A conserved serine marks this site: the one on which acyl carrier proteins bear their phosphopantetheine arm. The target is the acyl carrier protein of Falseniella ignava, and the binder is an antibody Fv, numbered sequentially along each chain. All structures and binding outcomes here are computed, not measured.

Target sequence: MNENSETYTVVRDMIVERFGVEEEKVAPSMTFDDLGADSLDVVELVMDIEDRFDIQFDDDRIGELNNIADAIDYIEELKGA

Starting design: VH: EVHLVESGGALVKPGGSLKLSCAASGFFGKTLAMSWVRQTPDKRLEWVATISKDGSETYYPDSVKGQFTISRDNAKNTLYLQMSSLKSEDTAMYYCSIMASNVLLYWGQGTSVTVSS VL: DVLMTQTPLSLPVSLGDQASISCKSSQSLLDSKGINRLEWYLQKPGQSPKLLVYKASNRFSGVPDRFSGSGSGTDFTLKISRVEAEDLGTYYCFQSYTEPLAFGGGTKLEIK

Here is the predicted structure of the unmutated complex.
Amino acid sequence: MNENSETYTVVRDMIVERFGVEEEKVAPSMTFDDLGADSLDVVELVMDIEDRFDIQFDDDRIGELNNIADAIDYIEELKGA
Amino acid sequence: EVHLVESGGALVKPGGSLKLSCAASGFFGKTLAMSWVRQTPDKRLEWVATISKDGSETYYPDSVKGQFTISRDNAKNTLYLQMSSLKSEDTAMYYCSIMASNVLLYWGQGTSVTVSS
Amino acid sequence: DVLMTQTPLSLPVSLGDQASISCKSSQSLLDSKGINRLEWYLQKPGQSPKLLVYKASNRFSGVPDRFSGSGSGTDFTLKISRVEAEDLGTYYCFQSYTEPLAFGGGTKLEIK
């Protein structure tokens, strides 16, 4: 996962807007629990990402994502498909 | 695309039993909690059961505790509601729903249960 | 148990009007993280309920911005800035804070 990637930058900005966290405190190793995200927050964030990147997450794979880096890696995988 | 389809609703006599099913597809169905909500003829909505994503925890209001049993089969993406000792007050449209953080995200079309002599 | 009270029970409107629906809970729905655990659902004629607003003020995906939820603690409001024909139906508030989870009695939005 590349912290300077366009994908990371877009997702970080979504997280800042949705959760009100400071941009400089968002890091790839952050978990969704670190953000205070409940399962509803995750559902809404996933829907925003799917729309922004024109991709569709697999239900089974979403449960395997533990942190922002995992999410970025999955988004890049889906974009390459 | 989320798709929830309830089935098993019927006309039953008081004291009878009935098992409802809900087939889920197209979303986090096997990774999220699920619920049954009923709508009585006067259009009031009542939450009647919730089951955790892995099926290990179940929750009921006192009005149906001991009478209804919620269960799920995650291999089949199916939710169930076993109802026993049915009363006229249990007459309602029964909806299944996918739940996150106690929020009912998506609802099925419902299946009708009528308890009448 | 938390009692949920909606007013009015029926709200006749003309298309294009503003509409405002009140929901009051018998105890605070504000959780330890400062989040109001209150939802709004719309049931259109002949349909199942659908989520409009969660956590008091957040519009769910696909919900038009003419819907706005507000309020905190025990007093909540759903406003529709310009009623359209597709907005007609019955609105329910729902507390997601504590079991037993509970709906309000509903507010029917209908044409004058």

At the start, heavy Ser101 hydrogen-bonds to that serine, target Ser39. Heavy Ala100, Val103 and Leu105 gather around target Leu40, while heavy Phe27 and Phe28 rest against target Val43. Light Arg37 and Lys55 form salt bridges to target Asp38, and the lysine also reaches target Asp41.

The binder carrying proline in place of heavy Gly29, tryptophan in place of heavy Thr31 and serine in place of light Phe60 is predicted to outperform the starting design. In CDR-L2, light Ser60 hydrogen-bonds to target Glu44, a carboxylate the phenyl ring only leaned on. Light Arg59 and Ser61 gain hydrogen bonds to target Arg18 and Asp48, respectively. The new CDR-H1 residues only graze target Asp59, and heavy Phe27 and Phe28 lose their backbone bonds to it. No single mutation can take the credit, and all three carry forward as the running best.

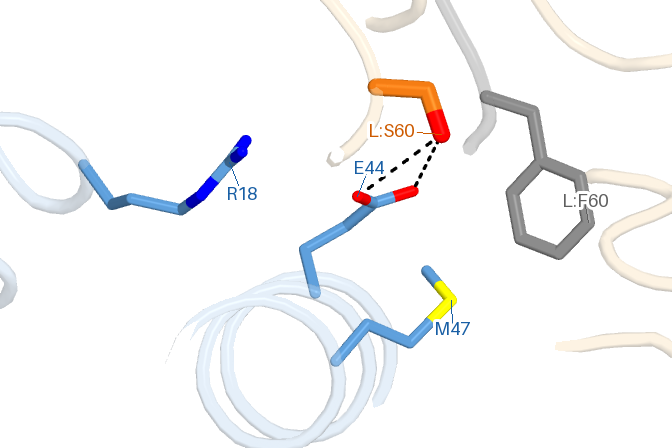
Serine in place of light Phe60, with the old side chain gray, the new one orange, and target Arg18, Glu44 and Met47 blue. Throughout, dashed lines are the polar contacts of just the one model drawn; the text follows the consensus of the predictions, so the two can differ.

What leucine in place of light Ser61 does, basically, is reduce predicted binding. This CDR-L2 position still touches target Glu44 and Met47, but hydrogen bonding to target Asp48 gives way to simple packing. A hydroxyl probably suits that acidic neighbour better than a hydrocarbon does.

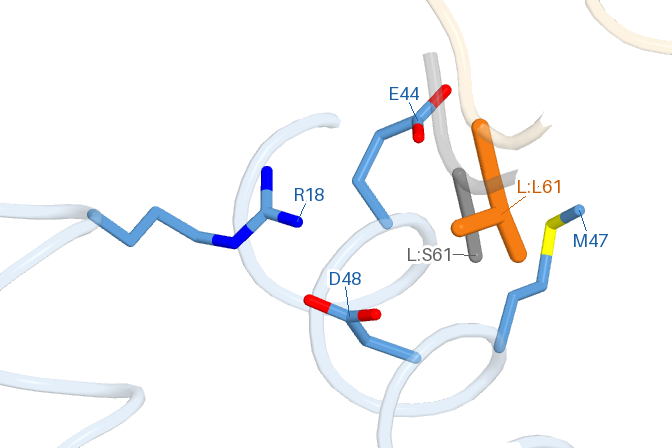
Leucine in place of light Ser61, beside target Arg18, Glu44, Met47 and Asp48.

Bottom line on aspartate in place of heavy Phe27, leucine in place of light Tyr54 and aspartate in place of light Ser61: far poorer predicted binding. The variant cannot be placed reliably, so its contacts are unknown. Previously, heavy Phe27 lay against target Val46 and Ile62, light Tyr54 bonded to target Arg18, and light Ser61 to target Asp48. New negative charges plausibly sit badly beside hydrophobic and acidic residues, though the mutations cannot be judged separately.

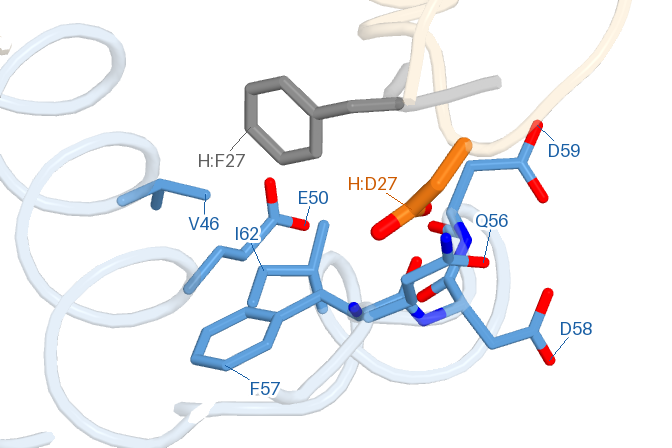
Aspartate in place of heavy Phe27, laid onto the earlier pose near target Val46, Phe57, Asp59 and Ile62.

What tryptophan in place of light Arg59 produces, where the target is concerned, is weaker modelled binding. This CDR-L2 residue keeps its backbone bond to target Arg18, while heavy Phe27 loses contact with target Ile62. The local contacts do not explain the drop; removing a positive charge may matter against so acidic a protein.

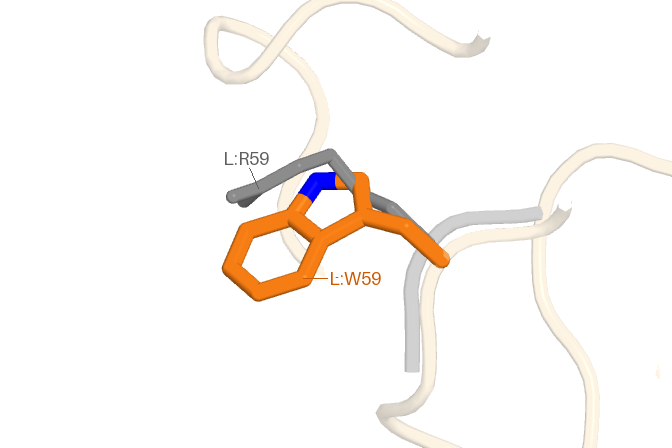
Tryptophan in place of light Arg59, with no target residue near enough to draw.

The variant with leucine in place of heavy Val103 is predicted to engage the target far less strongly than the running best. Valine in CDR-H3 sits against target Leu40, whereas leucine yields no dependable pose. The space may be too tight for a longer side chain.

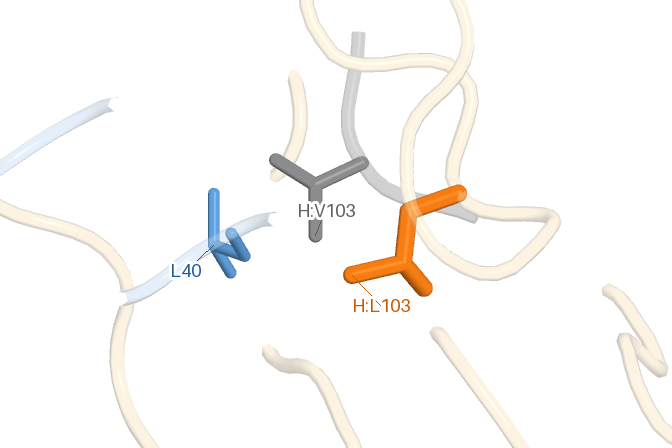
Leucine in place of heavy Val103, with target Leu40.

Assessed with tyrosine in place of light Ser60, the binder underperforms the running best in prediction. The ring lies against target Glu44 without serine's hydrogen bond. Light Tyr54 loses its bond to target Arg18 and heavy Tyr106 leaves target Met47, although heavy Trp31 gains packing. A small polar residue seems to fit better here.

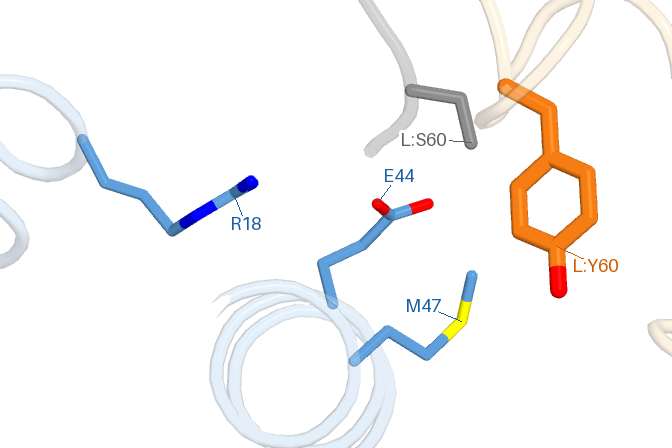
Tyrosine in place of light Ser60, beside target Arg18, Glu44 and Met47.

The binder carrying threonine in place of light Tyr54 is expected to bind less well than the running best. This framework tyrosine spans target Leu40 and Glu44 and hydrogen-bonds to target Arg18. Threonine keeps only the leucine contact, presumably for lack of reach, and light Arg59 and Ser60 also lose their hydrogen bonds to the target.

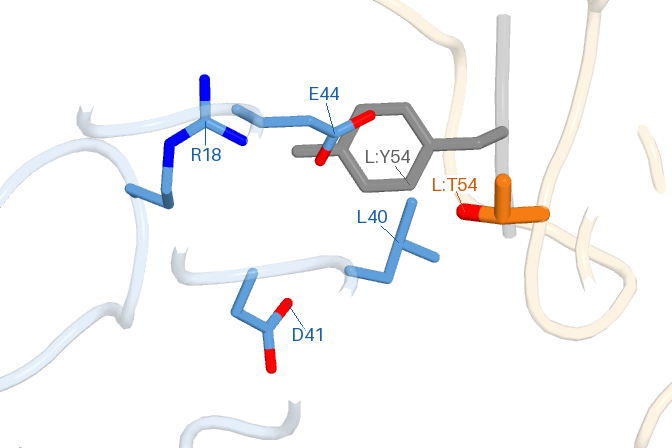
Threonine in place of light Tyr54, among target Arg18, Leu40, Asp41 and Glu44.

What aspartate in place of heavy Glu57, phenylalanine in place of light Ser60 and valine in place of light Tyr97 do together is reduce computed binding. The first and last, in CDR-H2 and CDR-L3, have no lasting target contact before or after. Light Phe60 trades the hydrogen bond for packing against target Glu44 and Met47, and light Tyr54 again lets go of target Arg18. The resemblance to light Tyr60 implicates the ring without isolating it.

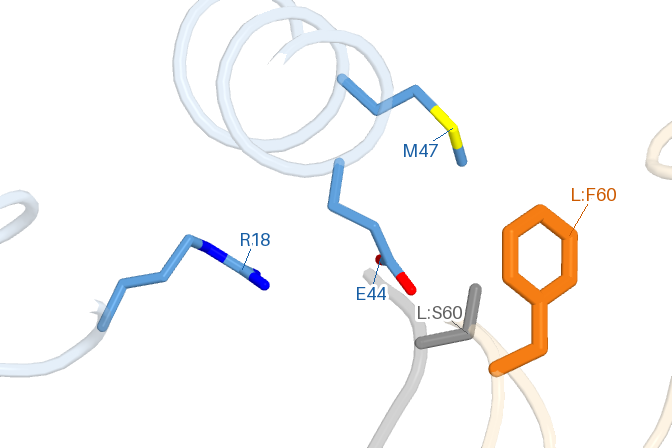
Phenylalanine in place of light Ser60, beside target Arg18, Glu44 and Met47.

Bottom line on alanine in place of heavy Leu32: much poorer modelled binding, with no trustworthy pose. This CDR-H1 leucine only brushes target Ser39 and Val43, too little to explain the loss. It may instead support the shape of the binding loops.

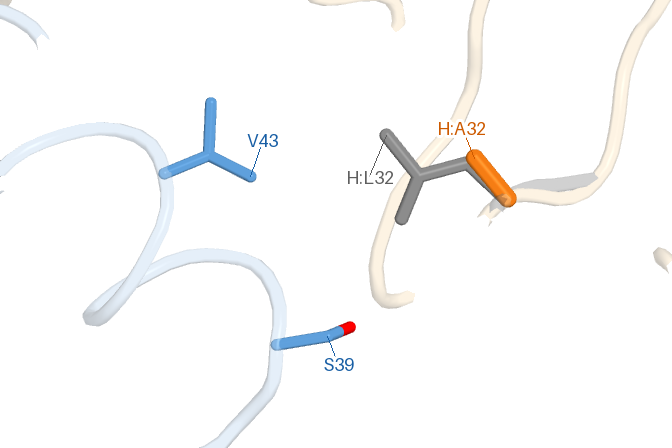
Alanine in place of heavy Leu32, laid onto the earlier pose near target Ser39 and Val43.

What tyrosine in place of heavy Val103 produces is far weaker predicted binding. As with leucine, no reliable complex emerges. Both replacements are larger than valine and lack its beta branch, suggesting that the fit against target Leu40 depends on a compact shape.

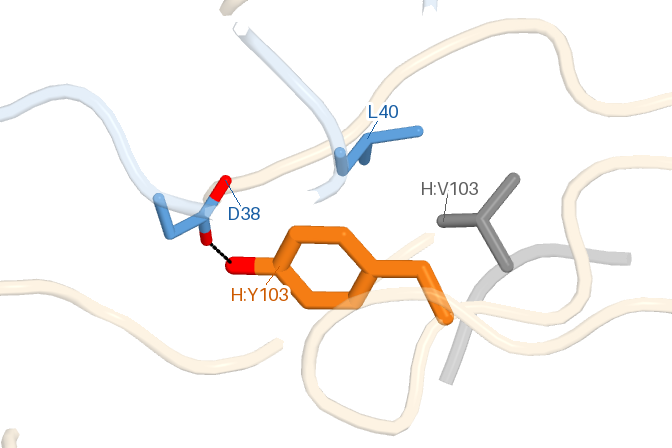
Tyrosine in place of heavy Val103, with target Asp38 and Leu40.

The variant with leucine in place of heavy Phe27 is predicted to engage the target more strongly than the running best. Phenylalanine touches target Val46 and Ile62; leucine touches target Phe57, Asp59 and Ile62. Heavy Phe28 regains its backbone bond to target Asp59, and heavy Trp31 settles against the same residue. A smaller hydrophobic side chain may let CDR-H1 seat better. This mutation joins the running best.

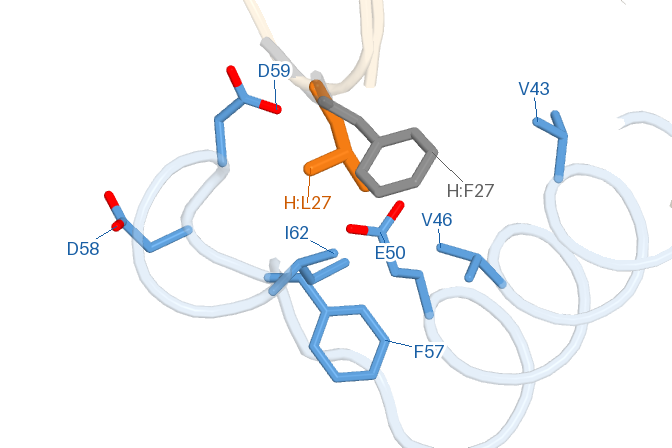
Leucine in place of heavy Phe27, near target Val46, Phe57, Asp59 and Ile62.

Assessed with asparagine in place of heavy Phe28, the binder falls far below the running best in computed binding. Asparagine keeps the backbone bond to target Asp59 and adds a hydrogen bond to target Asp60, but gives up target Val43 and Val46. Heavy Leu27 also loses target Phe57 and Ile62. The polar gain apparently cannot repay the lost hydrophobic burial.

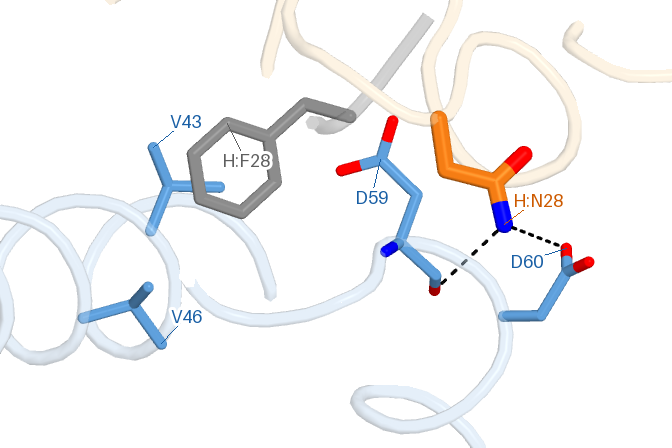
Asparagine in place of heavy Phe28, with target Val43, Val46, Asp59 and Asp60.

The binder carrying valine in place of heavy Phe28 is predicted to underperform the running best by a wide margin. The backbone bond survives, but contact with target Val43 and Val46 disappears, and heavy Leu27 again loses its hydrophobic partners. Being nonpolar seems insufficient without the ring's reach.

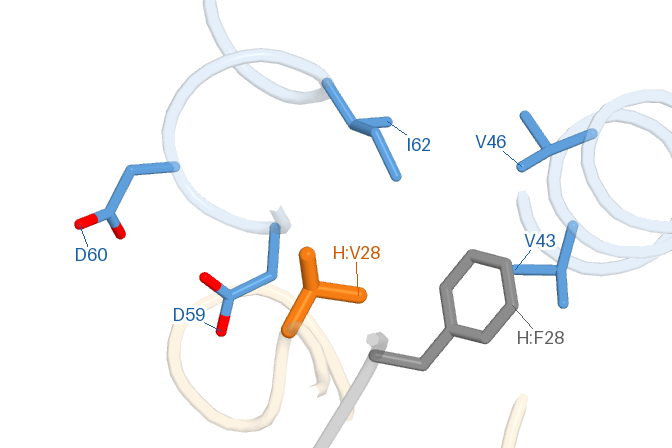
Valine in place of heavy Phe28, near target Val43, Val46, Asp59 and Ile62.

What tyrosine in place of light Arg37, tyrosine in place of light Lys55 and histidine in place of light Ser60 do, basically, is reduce expected binding. The tyrosines, in CDR-L1 and CDR-L2, remove the salt bridges to target Asp38 and Asp41, while the histidine still hydrogen-bonds to target Glu44. The pose shifts, bringing heavy Leu27 against target Glu50 and Asp54. Lost charge pairing is a likely cause, though it is not tested alone.

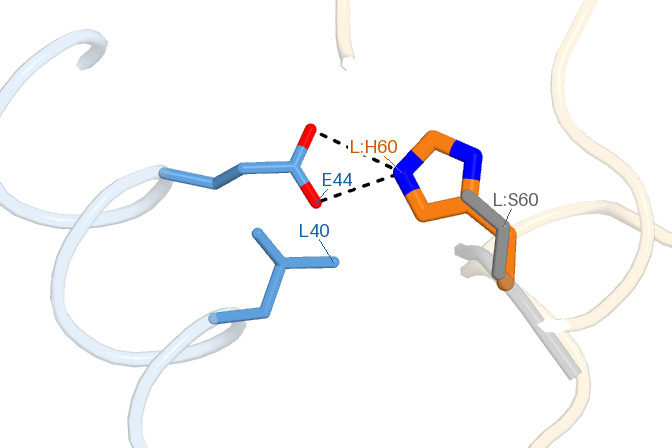
Histidine in place of light Ser60, near target Leu40 and Glu44, with the old binder laid onto the new pose.

Bottom line on valine in place of heavy Leu105: improved predicted binding. Leucine in CDR-H3 presses against target Leu40 and Val43, whereas valine only skims these and target Glu44 and Met47. Heavy Ser101 gains a backbone bond to target Ser39, and heavy Trp31 loses its packing against target Asp59. Less bulk may let the loop settle, though the contacts alone do not establish why. The mutation is kept.

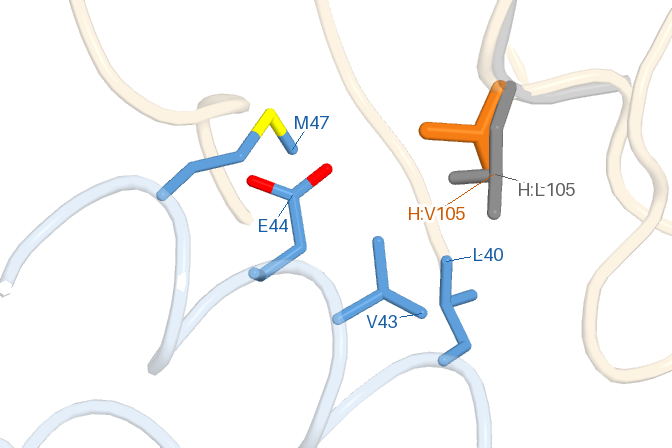
Valine in place of heavy Leu105, with target Leu40, Val43, Glu44 and Met47.

That variant is the overall best, predicted to bind far better than the start. It carries heavy Leu27, Pro29, Trp31 and Val105, plus light Ser60.

Final design: VH: EVHLVESGGALVKPGGSLKLSCAASGLFPKWLAMSWVRQTPDKRLEWVATISKDGSETYYPDSVKGQFTISRDNAKNTLYLQMSSLKSEDTAMYYCSIMASNVLVYWGQGTSVTVSS VL: DVLMTQTPLSLPVSLGDQASISCKSSQSLLDSKGINRLEWYLQKPGQSPKLLVYKASNRSSGVPDRFSGSGSGTDFTLKISRVEAEDLGTYYCFQSYTEPLAFGGGTKLEIK

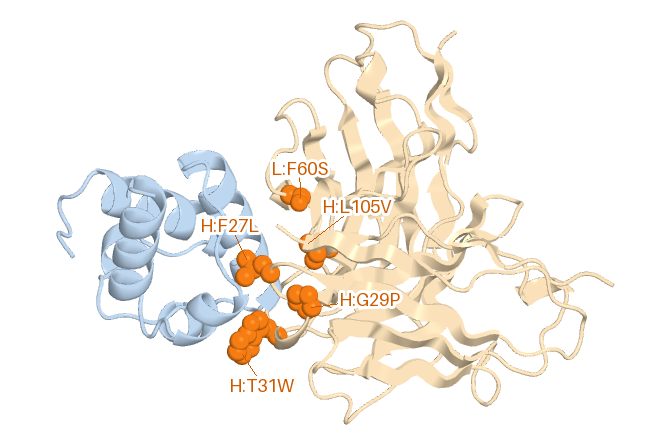
The final complex, with the target pale blue, the binder pale orange and side chains that differ from the start as orange spheres.

For this target, the predictions favor carefully sized hydrophobic side chains on the heavy chain: leucine at 27 against target Phe57 and Ile62, phenylalanine at 28 over target Val43 and Val46, valine at 103 and 105 near target Leu40, and leucine retained at 32. Polar partners surround them. Heavy Ser101 meets target Ser39, heavy Lys30 pairs with target Asp59 and Asp60, and light Arg37 and Lys55 balance target Asp38 and Asp41. Light Tyr54 reaches target Arg18, while light Ser60 and Ser61 offer small hydroxyl-bearing side chains to target Glu44 and Asp48.

The predictions disfavor enlarging heavy Val103, shrinking heavy Phe28, heavy Leu32 or light Tyr54, and putting bulky hydrophobic or aromatic residues at light positions 59 to 61. On the less certain evidence of combined mutations, they also disfavor adding acids or removing salt bridges at this already acidic surface.